Scientist: The starting design is an 80-residue minibinder against phospholipase A2 inhibitor and Ly6/PLAUR domain-containing protein-like isoform X1, from Gymnophiona.

The target, possibly one domain of that protein, is: MGKKKRPPTRQTRKGSKSNHGHLKTAPKCPISPWMSQKWLGAAQSPGDALNCEVCYAENRSCESSSQSCNQDNKYDECQSSTTEIYNGGNMTTIFKKSCVLFPPTCNSSLSFSTQNLTMRFQSRCCNSENCNTDTIILPPKNTTKNGVRCPVCEASYSNICDSKGQIMECTGEEIKCINYVGKINERGWNITQIAYRGCTTKEDCEVLAKLRSDALIEAEFQCTPGISTTA

The binder is: MKKKKKSKFAKYMEKKLKKFLKKAKKFKKKGGGSPSSPSDLAKLRQDLQQIFMEMILNPDAEPSEEMFKLMAEEIKEIFS

This is the structural model for those sequences.
């Protein structure tokens, strides 16, 4: 009675790139031949989870260790990210390295400001073994006023934050205005909404448009040029 | 009873949420400080905004549904 020894032949066959034919096994070319050729450095196969550096630190070096991403076999990227938070006069820097699944924030540089909160975020993603070793250091914040003025509002229990004529002057690369709404959807009959307005970057507007949440937290937002003169 | 382990970052976000909820309860009680100063309310607003942004930017940070329900109740009571 021969059990199908598919795994041993796959494992012992360790796919060196000498396989020139289109008929690669599914683990080495799950989509199309041109796709597999494009990602020769990728470590992922269905049977092997990617390993990534994993750490979390506030205001300290991020002491990382390699962890398997194979909890649910969903993660296909390693990420290193750094978040700088200025909140009420206090600065906090958060370093994070992890496995990630749906990385619309990959390789992005984001900045969002209200009167007393600035959040700056930068990340890089990669898909080879433990590739996320570098810790991102954000450049100093550019505080030079850039000529853009935006309505500002720190919270309103509504889908639009009424700034009531309050305006902030944007700095650096924050050249867009945003109305951001965080939502908590409780069983579809109760939507808790909190809206904010302030300055953001062009890239924030693009990345946020790609963030989709079908869970308990959703976001809506609207970016505008917000330029020029106060009338 | 879910057997799935939360990520280290998800645990961090739940801890941050618990701190927010404690500050919110103190704020509501008046006894959680002097008269509800603009500074105290502004701080709650900033903390809430930060939490929403961190969760949106980090999908693996999603707290439990029960924590979200408590968060929604406090938001409604404080900001509505």
């Amino acid at each position: 009675m021969g059990k199908k020894k598919r795994p041993p032949t796959r494992q012992t066959r360790k796919g060196s790139k000498s396989n020139h034919g289109h008929l690669k096994t599914a683990p080495k070319c799950p989509i199309s031949p041109w796709m597999s050729q494009k990602w020769l450095g990728a470590a992922q196969s269905p049977g092997d989870a990617l390993n990534c550096e994993v750490c979390y630190a506030e205001n300290r070096s991020c002491e990382s260790s390699s962890q398997s991403c194979n909890q649910d076999n969903k993660y296909d990227e390693c990420q290193s990210s750094t978040t700088e938070i200025y909140n009420g006069g206090n600065m906090t820097t958060i370093f994070k390295k992890s496995c990630v699944l749906f990385p619309p924030t990959c390789n992005s540089s984001l900045s969002f400001s209200t009167q007393n909160l600035t959040m700056r975020f930068q990340s890089r993603c990669c898909n080879s073994e433990n590739c996320n070793t570098d810790t991102i250091i954000l450049p100093p914040k550019n505080t030079t006023k850039n000529g853009v003025r935006c309505p500002v509002c720190e919270a309103s229990y509504s889908n639009i934050c009424d700034s009531k004529g309050q305006i902030m002057e944007c700095t650096g690369e924050e050249i867009k205005c945003i109305n951001y709404v965080g939502k908590i959807n409780e069983r579809g009959w109760n939507i808790t909404q909190i809206a904010y307005r302030g300055c953001t970057t062009k890239e924030d507007c693009e990345v946020l448009a790609k963030l989709r949440s079908d869970a308990l937290i959703e976001a809506e937002f609207q970016c505008t040029p917000g330029i020029s003169t106060t009338a | 009873m879910k057997k799935k382990k939360k990520s280290k970052f998800a645990k961090y976000m739940e801890k941050k949420l618990k701190k927010f909820l404690k500050k919110a309860k103190k704020f509501k009680k008046k006894g959680g400080g002097s008269p509800s100063s603009p500074s105290d309310l502004a701080k709650l607003r900033q903390d809430l905004q930060q939490i929403f942004m961190e969760m949106i930017l980090n999908p693996d940070a999603e707290p439990s549904e029960e924590m979200f329900k408590l968060m929604a109740e406090e938001i409604k009571e404080i900001f509505s």

How does it sit?

Colleague: All the structures and binding outcomes here are computed, not measured. The binder's second helix supplies most contacts, with Phe52, Met53, Ile56 and Leu57 against a largely hydrophobic surface. Its first helix rests on target Tyr56, its third reaches target Leu216, Ile184 and Tyr157, and a loop meets target Lys96.

Scientist: Binder Leu57 lies against target Phe121. Does the Leu57Phe variant hold on more tightly?

Colleague: Seemingly not; its predicted grip loosens. The ring keeps target Phe121 and adds Leu110 and Leu211, so the contacts don't readily explain the decline. The start remains the incumbent, our best design so far.

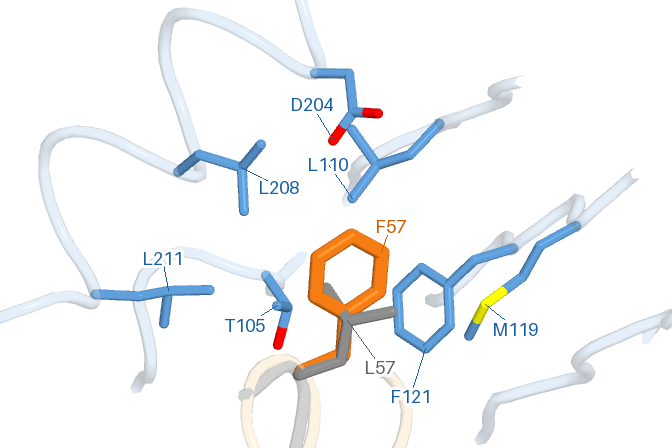
Leu57Phe is shown with the old side chain gray, the new one orange, and target residues including Leu110, Phe121 and Leu211 blue. Throughout, dashed lines are the polar contacts of just the one model drawn; the description keeps to bonds found in a majority of the models.

Scientist: Binder Ile56 touches target Leu211, Ile217 and Ala219, Glu65 touches target Leu216, and Glu74 has no steady partner. Is Ile56Gln with Glu65Arg and Glu74Gln an upgrade or a downgrade?

Colleague: A predicted downgrade. Gln56 hydrogen-bonds to target Tyr180 but keeps only Leu211 of its old partners. Arg65 forms a salt bridge with target Glu186 but nears the like-charged Arg187, and Gln74 stays free. Lost packing or repulsion could be responsible.

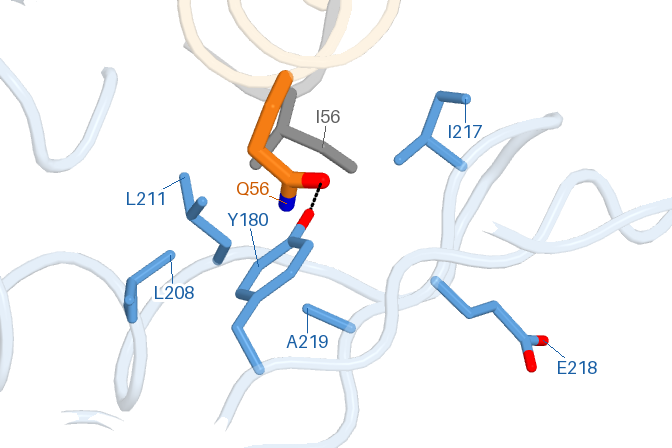
Ile56Gln is shown with target Tyr180, Leu211, Ile217 and Ala219.

Scientist: Binder Asp47 hydrogen-bonds to target Asn87, Met53 meets target Met119 and Tyr180, and Ala72 grazes target Ile184. Can you tell me whether Asp47Glu, Met53Phe and Ala72Ser together improve or worsen binding?

Colleague: They worsen it, in the prediction. The binder shifts, Glu47 loses the hydrogen bond, Phe53 turns to target Phe112, Leu117 and Tyr196, and Ser72 brushes target Ile191. The larger side chains may fit poorly, but none is isolated.

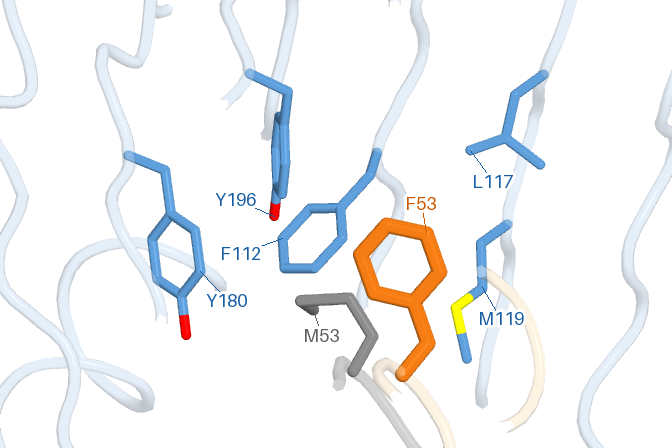
Met53Phe is shown with target Phe112, Leu117, Met119, Tyr180 and Tyr196.

Scientist: Binder Tyr12 rests on target Tyr56 and hydrogen-bonds to Glu58. Binder Leu57 meets target Phe121, and Asn58 hydrogen-bonds to target Lys96. Is the Tyr12Met, Leu57Gln, Asn58Ala variant worse than the incumbent?

Colleague: Yes, it is predicted to be far worse, with no reliable placement. Removing two hydrogen-bonding groups while making a hydrophobic contact polar may cost too much at once.

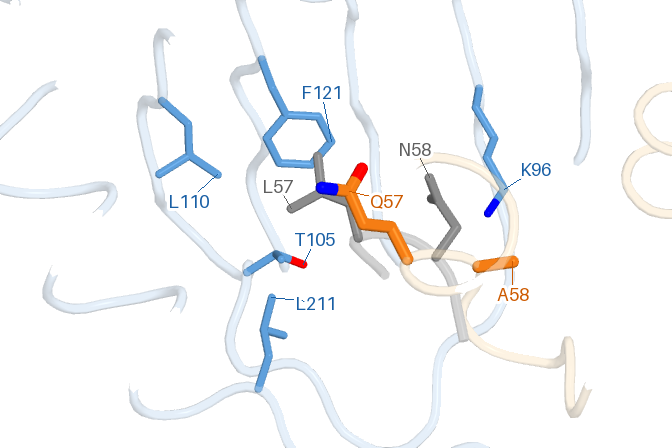
Leu57Gln and Asn58Ala are overlaid on the earlier pose, near target Lys96 and Phe121.

Scientist: Binder Lys76 leans on target Tyr157. Estimate whether Lys76Pro improves, impairs or maintains binding.

Colleague: It likely impairs it, by the prediction. Pro76 still touches that tyrosine, but the binder moves. Despite some new contacts, Asp60 loses its salt bridge to target Lys96 and Leu48 leaves target Ile194. Proline lacks a backbone amide hydrogen and may distort the third helix.

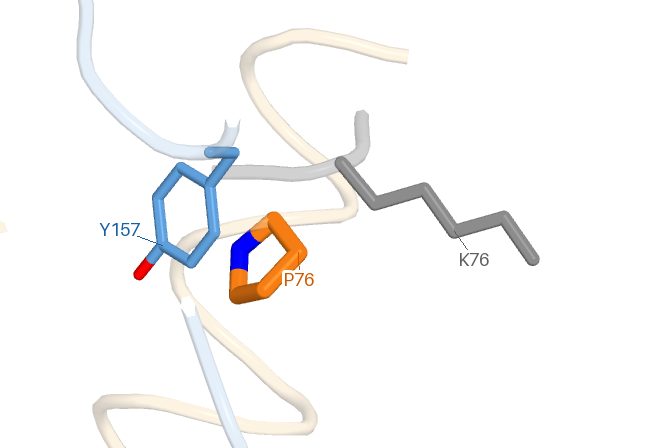
Lys76Pro is shown beside target Tyr157, with the old binder overlaid on the new pose.

Scientist: Binder Lys43, in the second helix, has no lasting target contact. Which direction does affinity move with Lys43Leu?

Colleague: Downward, as modelled. Leu43 only skims target Gly88, and binder Ile56 gains target Tyr180. The contacts give no clear cause, though the leucine finds little to bury itself against.

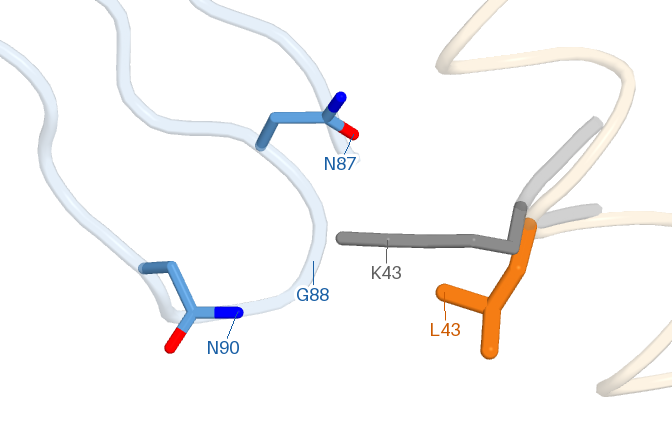
Lys43Leu is shown with target Asn87, Gly88 and Asn90.

Scientist: Binder Glu54 touches target Ile85, and Ile75 touches target Thr192. Does the Glu54Thr, Ile75Arg variant hold on more tightly?

Colleague: Seemingly not; the computed hold weakens. Thr54 makes only glancing contacts, and Arg75 moves to target Tyr157. In the shifted pose, binder Leu48 loses target Ile194 and Met53 loses target Tyr180. Either mutation might unsettle that central packing.

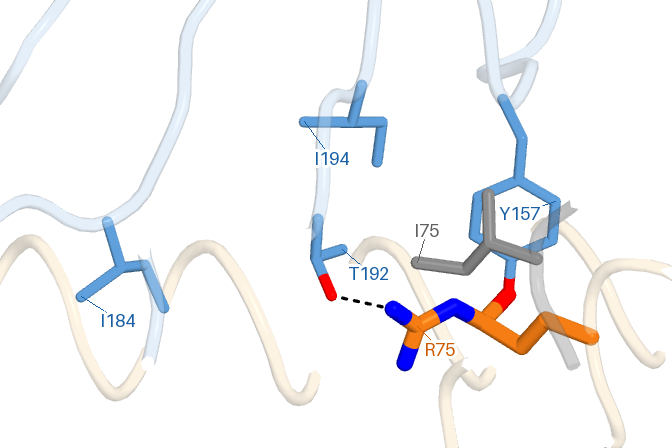
Ile75Arg is shown with target Tyr157, Ile184, Thr192 and Ile194.

Scientist: Back to binder Ile56, among target Leu211, Ile217 and Ala219. Is Ile56Phe an upgrade or a downgrade?

Colleague: A large predicted downgrade, without a trustworthy pose. Phenylalanine is also hydrophobic, so I suspect its rigid ring is too bulky for this spot.

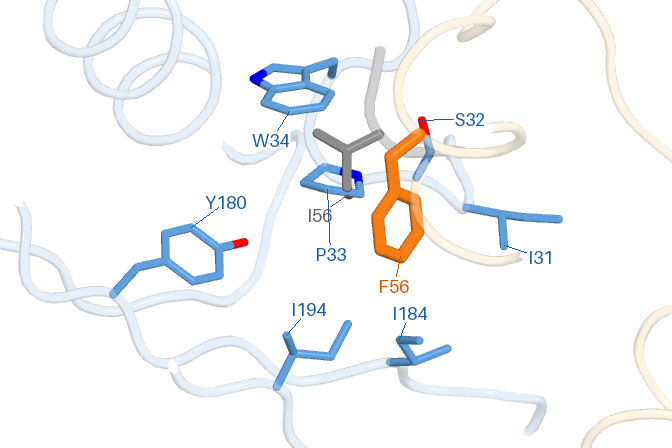
Ile56Phe is shown with target residues including Trp34, Tyr180, Ile184 and Ile194.

Scientist: Binder Gln49, midway along the second helix, lies against target Tyr196. Does Gln49Arg improve or worsen binding?

Colleague: It greatly worsens predicted binding, and the binder's position becomes uncertain. A longer, charged side chain may be hard to bury where neutral glutamine fits.

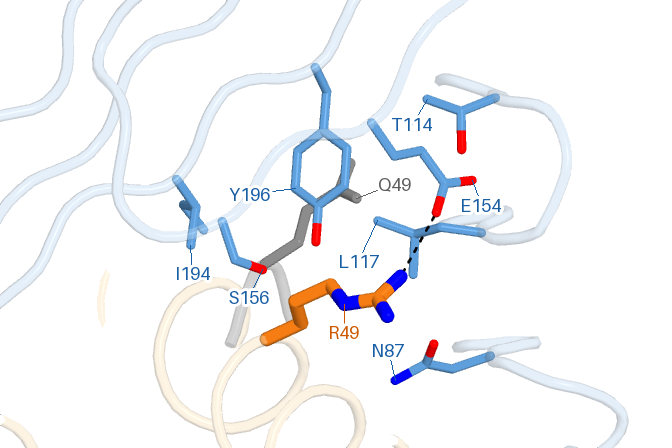
Gln49Arg is shown with target Leu117, Glu154, Ile194 and Tyr196.

Scientist: Binder Phe68, in the third helix, covers target Leu216 and Ile217. Is Phe68Leu worse at binding than the incumbent?

Colleague: No, it's predicted to be better, and becomes the incumbent. Leu68 keeps both partners. Binder Lys16 gains a salt bridge to target Glu58, and Glu62 hydrogen-bonds to the backbone of target Leu216. The smaller hydrophobic side chain may let its neighbours settle closer.

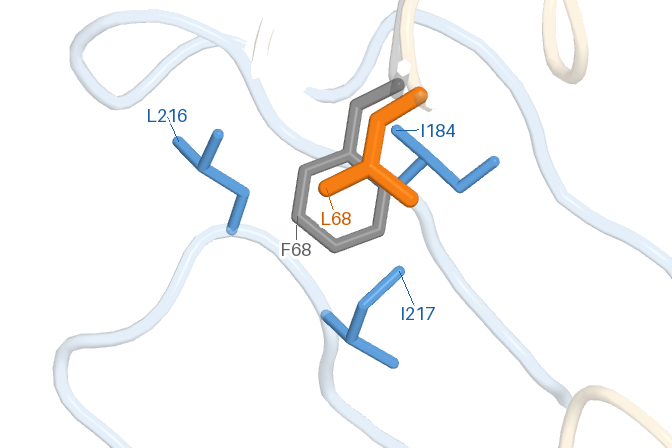
Phe68Leu is shown with target Ile184, Leu216 and Ile217.

Scientist: In that design, binder Lys8 has no steady partner and Gln46 touches target Asn116. Estimate what Lys8Pro with Gln46Arg does to binding.

Colleague: It is expected to improve, and both mutations carry forward. Pro8 meets target Val54, while Arg46 keeps target Asn116, adds Gly88 and hydrogen-bonds to Asn87. Binder Gln50 gains target Leu117 and Met119, though the Lys16 salt bridge goes. The new hydrophobic contact, arginine's reach or both could help.

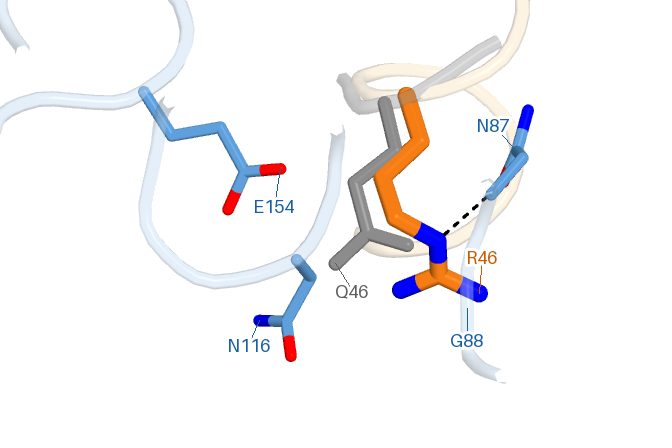
Gln46Arg is shown with target Asn87, Gly88, Asn116 and Glu154.

Scientist: Binder Arg46 now bonds to target Asn87, Glu54 grazes target Ile85, Ile94 and Met119, and Leu68 meets target Ile184, Leu216 and Ile217. Which way does affinity move with Arg46Phe, Glu54Pro and Leu68Glu?

Colleague: Sharply downward in the prediction, with no convincing complex. A lost hydrogen bond, a proline within the second helix and a charge facing hydrophobic residues are all plausible causes.

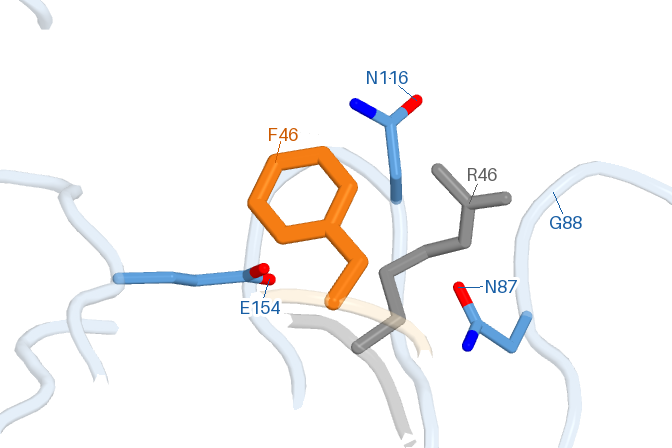
Arg46Phe is shown with target Asn87, Gly88, Asn116 and Glu154.

Scientist: Binder Phe52 lies over target Gly182, Lys183, Ile184 and Ile194. Binder Met53 meets target Phe112, Met119 and Tyr180, and Ser80 touches target Tyr157. Does the Phe52Tyr, Met53Arg, Ser80Ile variant hold on more tightly?

Colleague: Seemingly not; its modelled grip is far looser, and no dependable pose emerges. Burying arginine at 53 looks costly, although the other mutations may contribute.

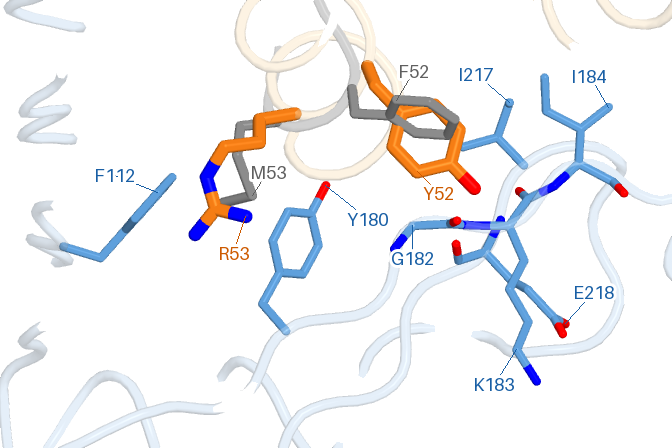
Phe52Tyr and Met53Arg are overlaid on the earlier pose, near target Phe112, Tyr180, Gly182 and Ile184.

Scientist: Binder Ile56 currently touches target Leu211 and Ala219. Is Ile56Leu an upgrade or a downgrade?

Colleague: Neither; it's a predicted sideways move, so the incumbent stays. Leu56 touches target Tyr180 instead. Keeping the same size and aliphatic character probably makes the exchange tolerable.

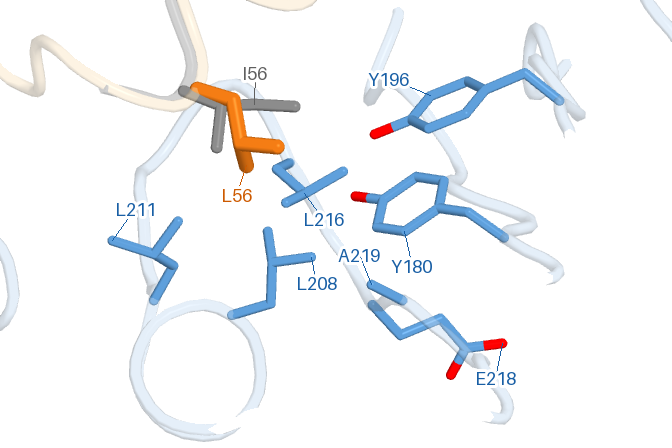
Ile56Leu is shown with target Tyr180, Leu208, Leu211 and Ala219.

Scientist: Binder Met71, in the third helix, rests on target Ile184. Can you tell me whether Met71Tyr improves or worsens binding?

Colleague: It worsens computed binding considerably. Tyr71 meets target Ile191 instead. Binder Lys69 gains target Trp189, but the second helix loses contacts with target Ala155, Leu117 and Leu211. The stiff ring may not fit where flexible methionine does.

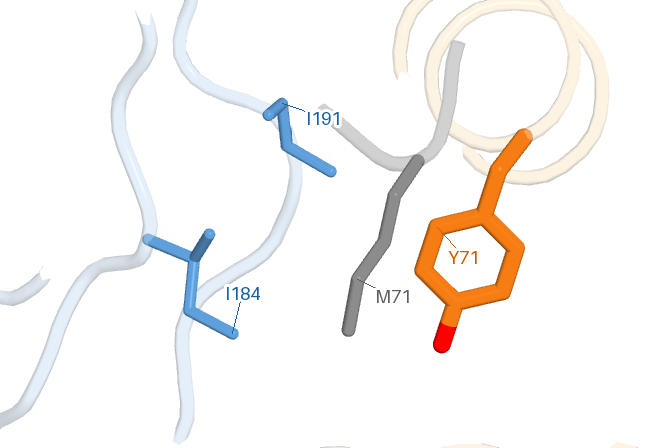
Met71Tyr is shown with target Ile184 and Ile191.

Scientist: Binder Phe52 covers the target strands at Gly182, Lys183, Ile184 and Ile194. Is Phe52His worse than the incumbent?

Colleague: Yes, worse as predicted. His52 keeps those partners, adds target Thr192 and hydrogen-bonds to Tyr180. But the binder shifts, and Arg46 loses its bond to target Asn87 and its contact with Asn116. With these neighbouring residues, the new bond may not repay the rearrangement.

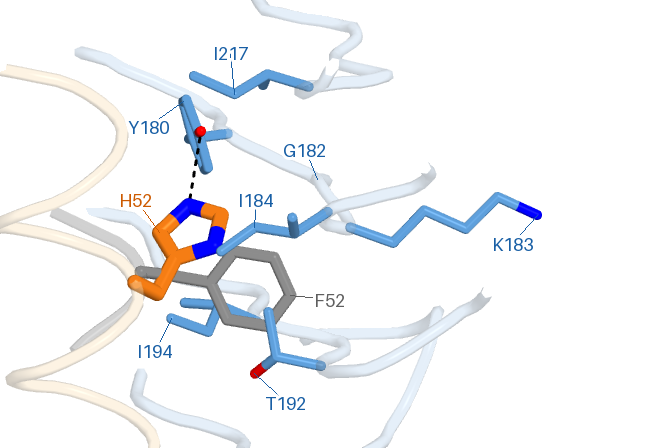
Phe52His is shown with target Tyr180, Gly182, Ile184 and Ile194.

Scientist: Binder Leu48 touches target Ile194, Phe52 covers those same strands, and Ile56 meets target Leu211 and Ala219. Estimate whether Leu48His, Phe52His and Ile56Leu together improve, impair or maintain binding.

Colleague: They likely improve it, by the prediction, and this becomes the incumbent. His48 keeps target Ile194 and hydrogen-bonds to Ser156. His52 bonds to target Tyr180, Leu56 nestles among target Leu208, Leu211 and Ile217, and binder Arg46 keeps its bond to target Asn87.

Alone, Phe52His is unfavorable and Ile56Leu neutral. The three positions occupy successive turns of one helix face, so they may accommodate one another. Leu48His isn't seen alone, so it cannot take sole credit.

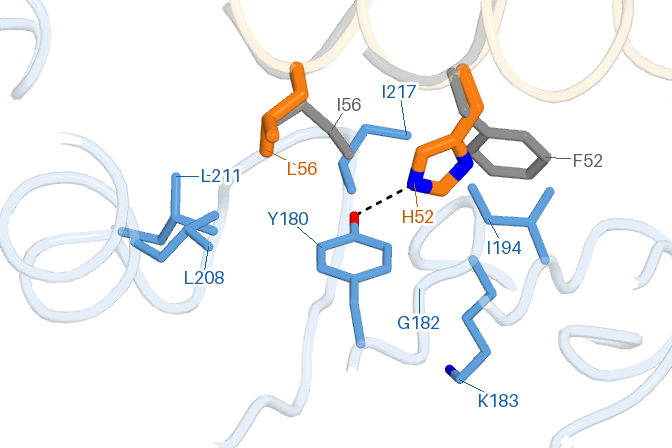
Phe52His and Ile56Leu are shown with target Tyr180, Ile194, Leu208, Leu211 and Ile217.

Scientist: Binder Asn58 hydrogen-bonds to target Lys96, Phe79 touches target Ser156, and Ser80 touches target Tyr157. Which direction does affinity move with Asn58Pro, Phe79Ala and Ser80Leu?

Colleague: Far downward, as modelled, and the binder cannot be placed reliably. Proline removes a hydrogen-bonding side chain and constrains the loop, while alanine gives up a ring's packing. Either could matter, as could Ser80Leu.

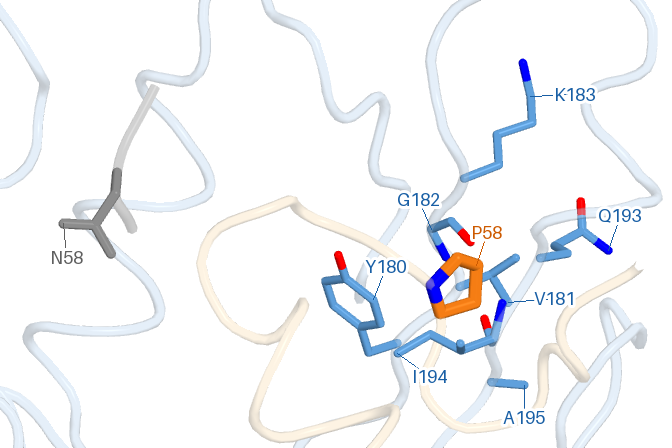
Asn58Pro is overlaid on the earlier pose, with target Tyr180, Gly182 and Ile194 among the residues drawn.

Scientist: Which design is best overall?

Colleague: The one carrying Lys8Pro, Gln46Arg, Leu48His, Phe52His, Ile56Leu and Phe68Leu. It is predicted to bind far better than the start, with a confidently modelled interface.

Its sequence is: MKKKKKSPFAKYMEKKLKKFLKKAKKFKKKGGGSPSSPSDLAKLRRDHQQIHMEMLLNPDAEPSEEMLKLMAEEIKEIFS

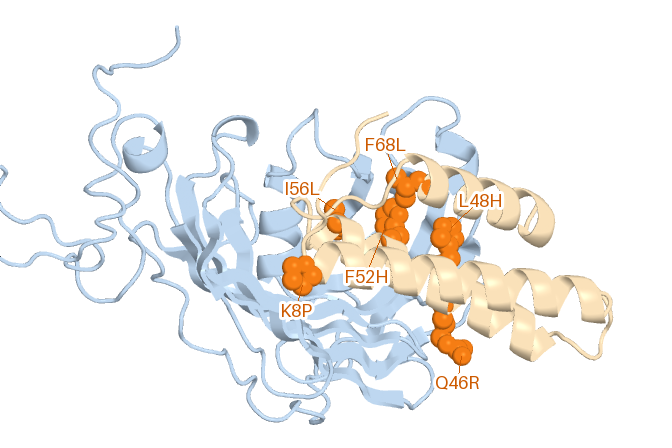
The final complex shows the target pale blue and the binder pale orange, with side chains that differ from the start as orange spheres.

Scientist: What does this target want from a binder?

Colleague: The predictions favor a second helix that combines hydrogen bonding with moderately sized hydrophobic side chains. Binder Arg46, Asp47 and Gln50 all bond to target Asn87, and neutral Gln49 lies against target Tyr196. Binder His48 and His52 bond to target Ser156 and Tyr180, and are favored as a set with Leu56. Binder Met53, Leu56 and Leu57 cover the hydrophobic patch around target Phe112, Met119, Phe121 and Leu211.

Around that helix, the favored design keeps binder Pro8 on target Val54, Phe9 and Tyr12 on target Tyr56, and polar Asn58 and acidic Asp60 on target Lys96. At binder position 68, leucine is preferred to phenylalanine.

The predictions disfavor aromatic replacements at binder positions 56, 57 and 71, arginine at 49, leucine at 43, proline at 76, and histidine at 52 on its own. Charges at 53 and 68 also look risky, though that evidence comes only from combined mutations.